Engineer: The target is the S4 domain-containing protein YaaA from Bacilli, possibly just one domain: MQQLKLDTPYITLGQLLKRLDLISSGGHAKFFLEDVAVKINGQIEHRRGKKIYPQDVVDIEGYEPLQVV

The starting design is an 87-residue minibinder: PNFDAPADRLLREASDMMTRDEQRRFRRYFRRFMEHAGMSEDEAREIARRVREVFREERRRHPGLPRRLVFLFLARALNIAVQLRRQ

How does it sit?

Analyst: All structures and outcomes here are computed, with no experimental check. The binder uses helices 2 and 4. On helix 2, Tyr29, Phe33 and His36 gather around target Phe31, while Arg25, Arg28 and Arg32 pair with target carboxylates. On helix 4, Leu72 lies in a largely hydrophobic patch, and Arg76, Asn79 and Gln83 follow the target from Leu20 to Ser24.

Engineer: The first step swaps binder tyrosine 29 to histidine and phenylalanine 33 to tyrosine. What happens?

Analyst: Both original rings touch target His28 and Phe31, Tyr29 hydrogen-bonding to the former. Predicted binding is reduced. Binder Tyr33 gains a hydrogen bond to target Ser24, but His29 lacks the old one, possibly a poor trade. The start remains the running best, on which each step builds.

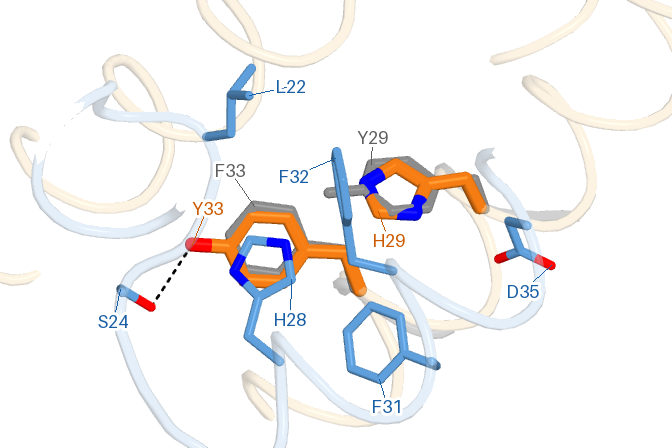
Tyrosine 29 to histidine and phenylalanine 33 to tyrosine near target His28 and Phe31, with old side chains gray, new ones orange and target residues blue. These views use one predicted model apiece and draw its polar contacts as dashes; a bond that most other predictions lack is treated as absent in the text.

Engineer: What about leucine 69 to arginine and asparagine 79 to serine?

Analyst: Binder Leu69 touches target Gly62; Asn79 hydrogen-bonds to the target backbone at Asp21 and Ile23. Predicted binding is essentially unchanged, and neither swap is kept. The arginine only grazes the target, while the serine retains the Asp21 bond, which may suffice.

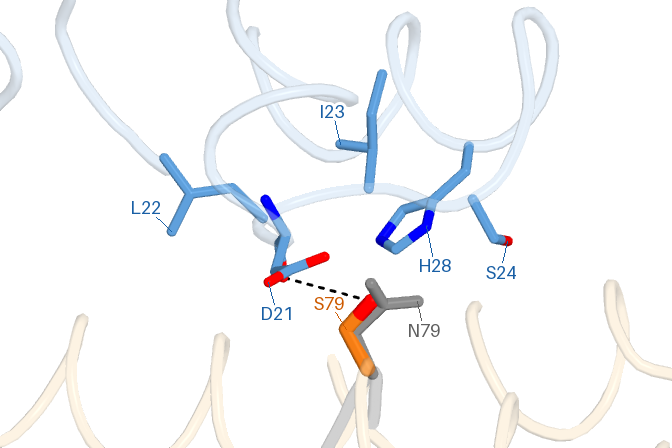
Asparagine 79 to serine near target Asp21 and Ile23.

Engineer: And arginine 76 to aspartate with asparagine 79 to tyrosine?

Analyst: Binder Arg76 forms a salt bridge with target Asp21, on the loop Asn79 holds. Computed binding goes down sharply, and no reliable placement emerges. Charge repulsion and crowding by the ring are plausible causes.

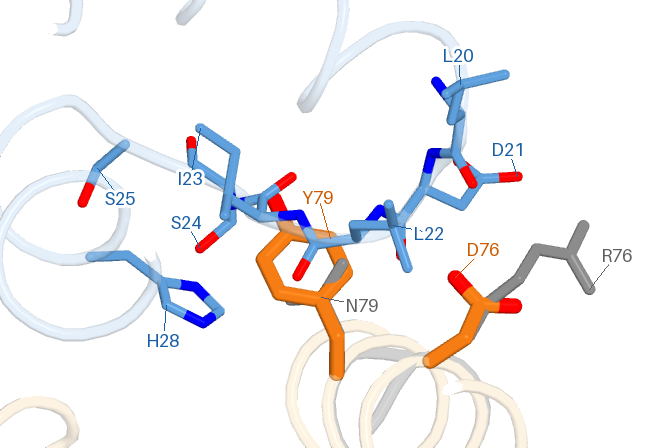
Arginine 76 to aspartate and asparagine 79 to tyrosine, overlaid on the earlier pose near target Asp21.

Engineer: Tyrosine 29 to arginine and leucine 72 to arginine?

Analyst: Both original residues touch target Phe32, and the leucine also meets target Val36, Ile60 and Tyr63. The calculation strongly disfavors the pair and cannot place the binder confidently. This greasy surface probably accommodates charges poorly.

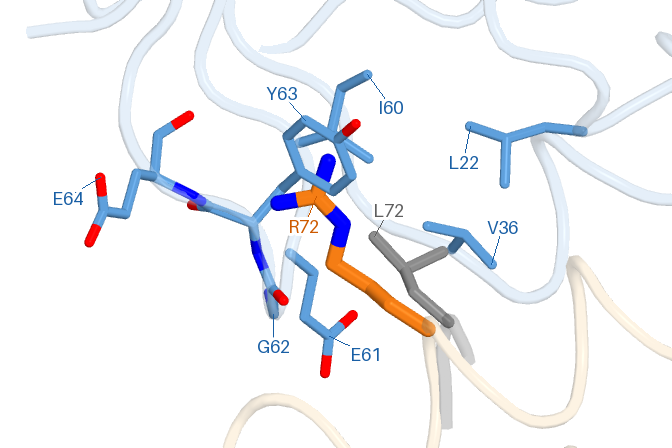
Leucine 72 to arginine near target Val36, Ile60 and Tyr63.

Engineer: How do tyrosine 29 to phenylalanine and arginine 68 to lysine fare?

Analyst: The tyrosine bonds to target His28; the arginine, on helix 4, just brushes target Gly62. Predicted binding is greatly reduced. The lysine sits similarly, and the phenylalanine keeps the aromatic contacts without the hydrogen bond. The missing hydroxyl may matter, but the contacts hardly explain so large a drop.

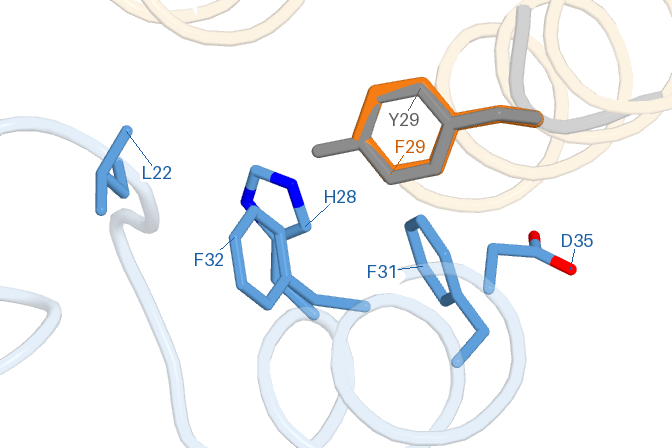
Tyrosine 29 to phenylalanine near target His28, Phe31 and Phe32.

Engineer: Phenylalanine 33 to arginine with leucine 72 to isoleucine?

Analyst: The phenylalanine rests against target His28 and Phe31, and the leucine fills the hydrophobic patch. This is predicted to impair binding. The arginine hydrogen-bonds to target Ser24 and His28; the isoleucine gains target Leu22 but loses Ile60 and Glu61. New polar bonds may not repay the altered packing.

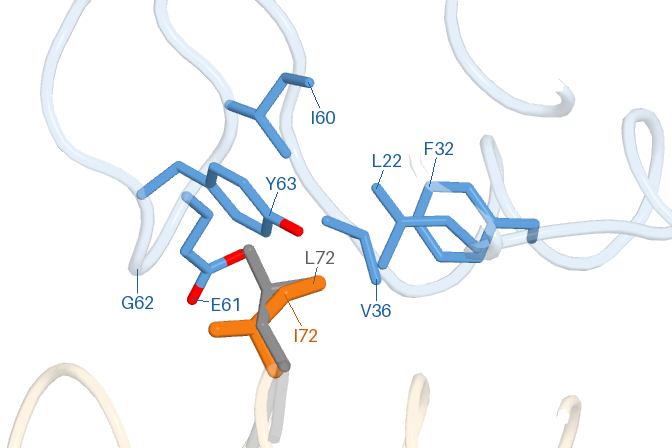
Leucine 72 to isoleucine near target Leu22 and Ile60.

Engineer: What follows from arginine 76 to histidine and glutamine 83 to serine?

Analyst: The arginine bonds to target Asp21 and the Leu20 backbone, the glutamine to target Ser24. Computed binding goes down. The histidine still touches the loop, but those bonds vanish, probably because both replacements are shorter.

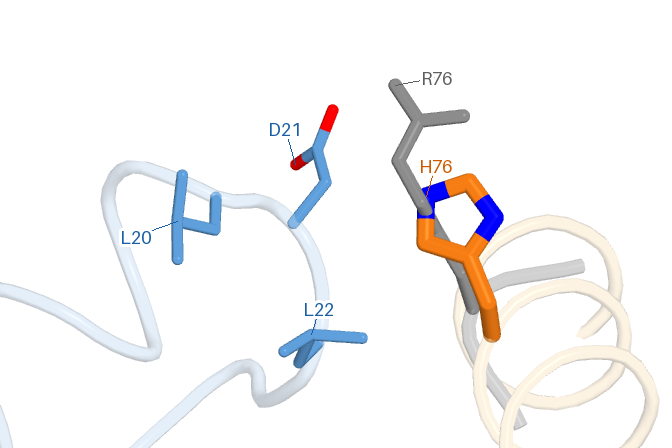
Arginine 76 to histidine near target Leu20, Asp21 and Leu22.

Engineer: Phenylalanine 71 to histidine, together with asparagine 79 to serine?

Analyst: On helix 4, the phenylalanine covers target Val36 and the asparagine holds the Asp21 loop. Predicted binding falls steeply, leaving the pose uncertain. Since the serine was tolerated earlier, suspicion falls on a weakened hydrophobic contact, though neither swap is isolated.

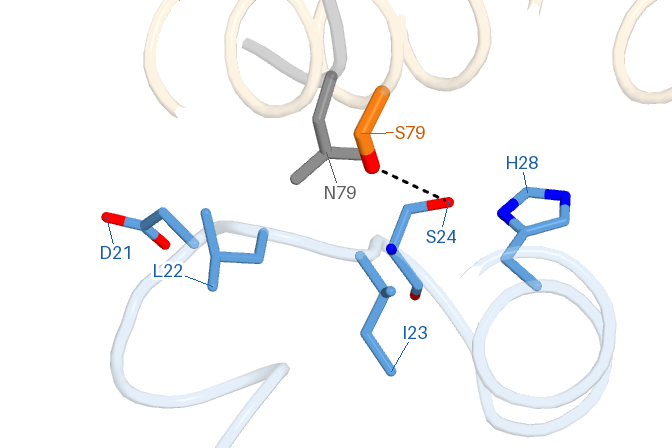
Asparagine 79 to serine beside target Asp21 through Ser24.

Engineer: Arginine 32 to isoleucine and leucine 69 to tyrosine?

Analyst: The arginine lies against target Phe31 and pairs with Glu34 and Asp35; the leucine meets target Gly62. These swaps are heavily disfavored by the calculation, with no dependable arrangement. Lost salt bridges or added bulk could be responsible.

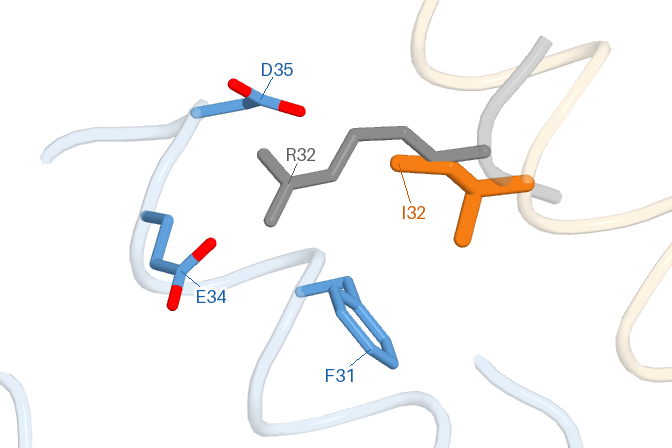
Arginine 32 to isoleucine near target Phe31, Glu34 and Asp35.

Engineer: What of phenylalanine 33 to isoleucine with asparagine 79 to serine?

Analyst: The ring contacts target His28 and Phe31, and the asparagine grips the Asp21 loop. Predicted binding is reduced. The serine bonds to the backbone of target Ile23 and Ser24, but the isoleucine misses Phe31. Neighboring helix 2 residues also lose polar contacts, suggesting poorer seating.

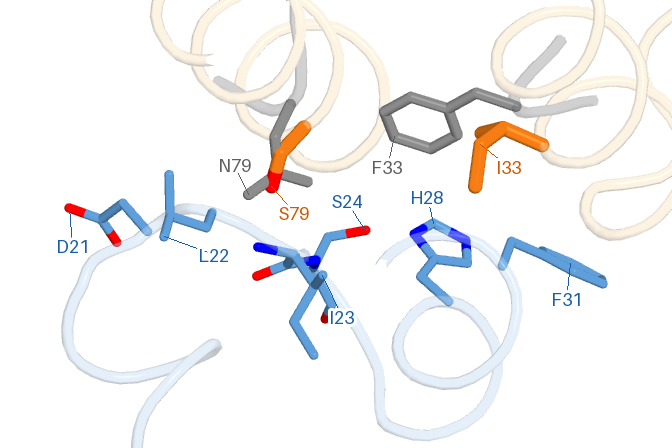
Phenylalanine 33 to isoleucine and asparagine 79 to serine near target Ile23, His28 and Phe31.

Engineer: Arginine 28 to leucine and arginine 68 to glycine?

Analyst: Binder Arg28 pairs with target Asp35, while Arg68 skims target Gly62. The calculation disfavors this step. The leucine finds no lasting partner and the glycine stays peripheral. The lost salt bridge may be the cost, or glycine may loosen helix 4.

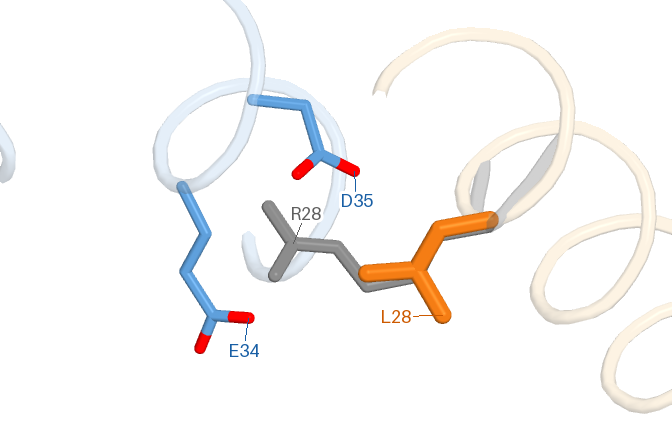
Arginine 28 to leucine near target Glu34 and Asp35.

Engineer: And tyrosine 29 to asparagine with arginine 68 to threonine?

Analyst: The tyrosine meets target His28, Phe31 and Phe32; the arginine scarcely reaches target Gly62. Computed binding drops greatly. The binder adopts a different pose, with the asparagine at target Asp21 and the threonine's backbone bonded to target His28. The ring may help set the original orientation.

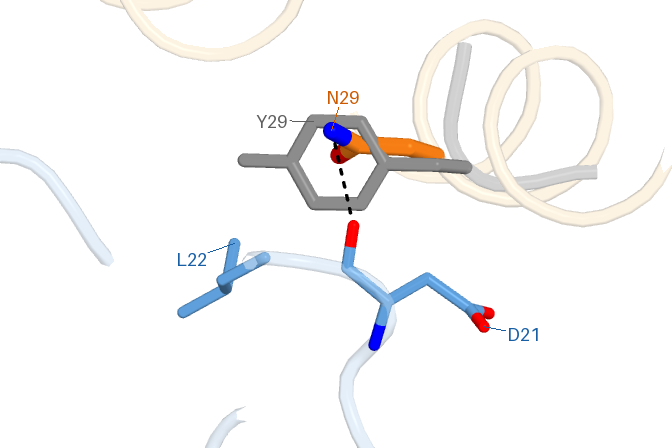
Tyrosine 29 to asparagine near target Asp21 and Leu22, with the old binder overlaid on the new pose.

Engineer: Tyrosine 29 to phenylalanine plus phenylalanine 33 to tyrosine?

Analyst: Both original rings sit against target His28 and Phe31. The exchange is predicted to impair binding severely. Binder Tyr33 bonds to target Ser24, while Phe29 touches target Phe31, Phe32 and Asp35 but loses His28. Histidine fared less badly alongside the same Tyr33, so position 29 may prefer a ring with a polar group.

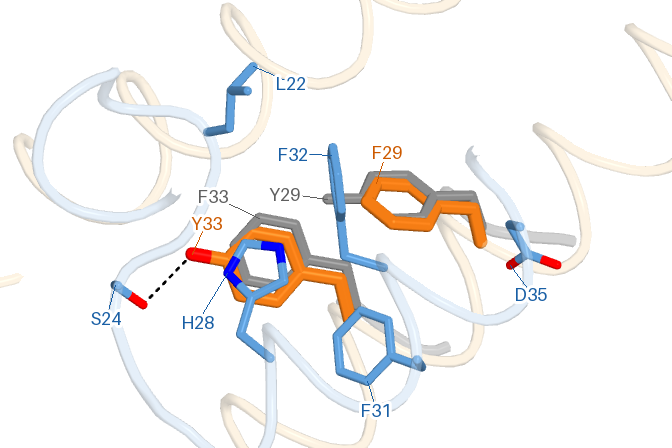
Tyrosine 29 to phenylalanine and phenylalanine 33 to tyrosine near target Ser24, His28 and Phe31.

Engineer: Alanine 37 to aspartate and leucine 69 to serine?

Analyst: The alanine, on helix 2, has no stable contact; the leucine touches target Gly62. Predicted binding is improved, making this the running best. The aspartate hydrogen-bonds to target His28, and the serine to the Gly62 backbone. Either may outweigh the losses, which include binder Tyr29's bond to target His28 and binder Arg32's bridge to target Asp35.

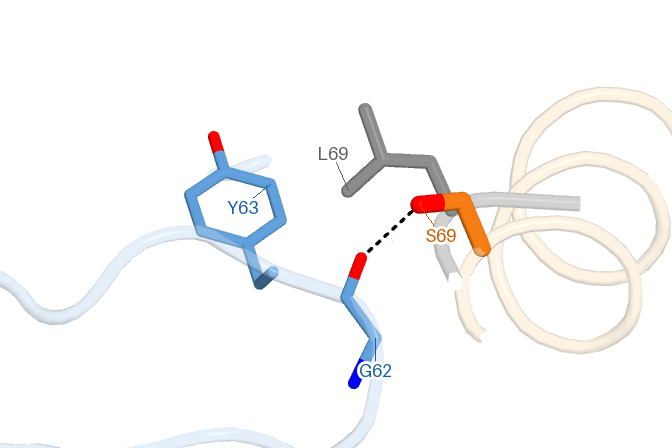
Leucine 69 to serine near target Gly62 and Tyr63.

Engineer: From there, asparagine 79 to arginine and glutamine 83 to asparagine?

Analyst: Both original residues now bond to target Ser24, and binder Asn79 also holds that loop's backbone. Computed binding goes far down, with no trustworthy pose. Arginine may be too large for this close approach.

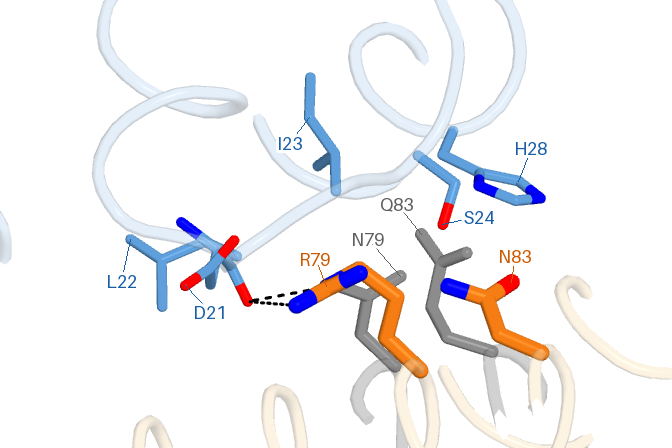
Asparagine 79 to arginine and glutamine 83 to asparagine near target Asp21 through Ser24.

Engineer: Aspartate 37 to proline and leucine 72 to proline?

Analyst: The aspartate bonds to target His28, and the leucine occupies the hydrophobic patch. The calculation strongly disfavors the change, and placement becomes unreliable. Proline lacks the backbone hydrogen that helices use for bonding, so it probably distorts the binding face.

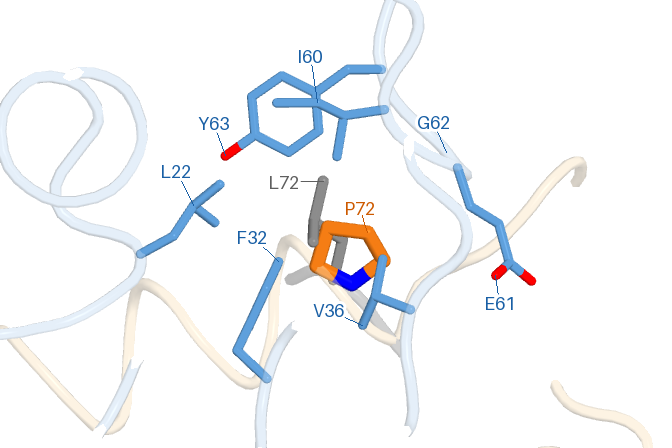
Leucine 72 to proline near target Phe32, Val36 and Tyr63.

Engineer: How about tyrosine 29 to leucine with asparagine 79 to serine?

Analyst: The tyrosine lies against target Phe31 and Phe32, the asparagine along the Asp21 loop. Predicted binding is much reduced. The leucine reaches only target Phe31, and the serine keeps backbone bonds to target Ile23 and Ser24 but loses Asp21. Thinner contact on both helices is a likely reason.

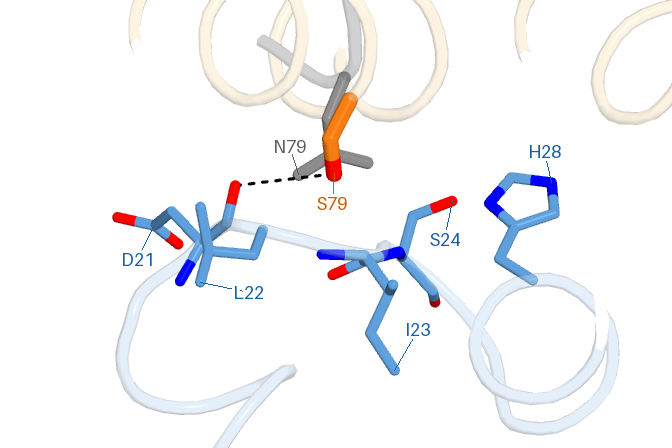
Asparagine 79 to serine near target Asp21, Ile23 and Ser24.

Engineer: Leucine 72 to isoleucine and glutamine 83 to lysine?

Analyst: The leucine touches target Leu22, Phe32, Val36, Ile60 and Tyr63; the glutamine bonds to target Ser24. Computed binding goes up, and both swaps join the running best. The isoleucine trades target Ile60 for Gly62, and the lysine forms a salt bridge with target Asp21. That pairing may help, though the contributions cannot be separated.

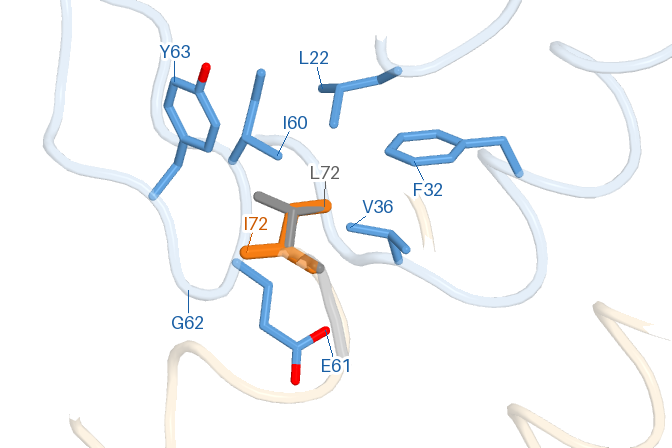
Leucine 72 to isoleucine near target Phe32, Val36 and Tyr63.

Engineer: Which design is best overall?

Analyst: The one carrying Asp37, Ser69, Ile72 and Lys83, with a confidently modelled interface and predicted binding far above the start: PNFDAPADRLLREASDMMTRDEQRRFRRYFRRFMEHDGMSEDEAREIARRVREVFREERRRHPGLPRRSVFIFLARALNIAVKLRRQ

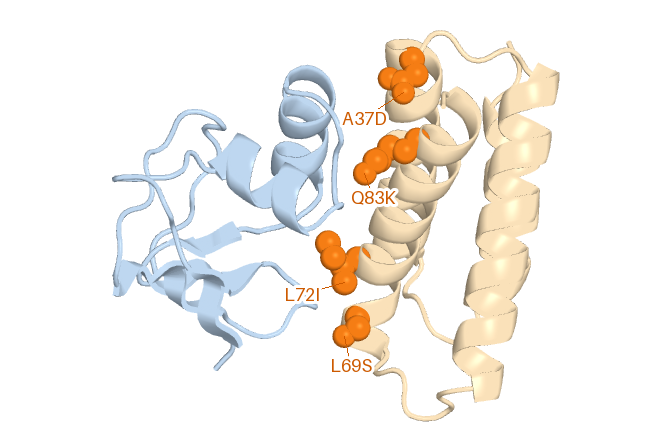
The final complex, with the target pale blue, the binder pale orange and side chains changed from the start as orange spheres.

Engineer: So what does this target want from a binder?

Analyst: On helix 2, the predictions favor tyrosine at 29 and phenylalanine at 33 against the target's aromatic face, arginines at 28 and 32 facing its carboxylates, and aspartate at 37 for target His28. On helix 4, they favor serine at 69 for the target backbone, phenylalanine at 71 and leucine or isoleucine at 72 for the hydrophobic patch, and a compact polar residue at 79, flanked by long positive side chains at 76 and 83 near target Asp21.

They disfavor replacing binder Tyr29, charge at 72, acid at 76, bulk at 79 and prolines in these helices. Because the swaps come in pairs, these preferences for individual positions remain inferences.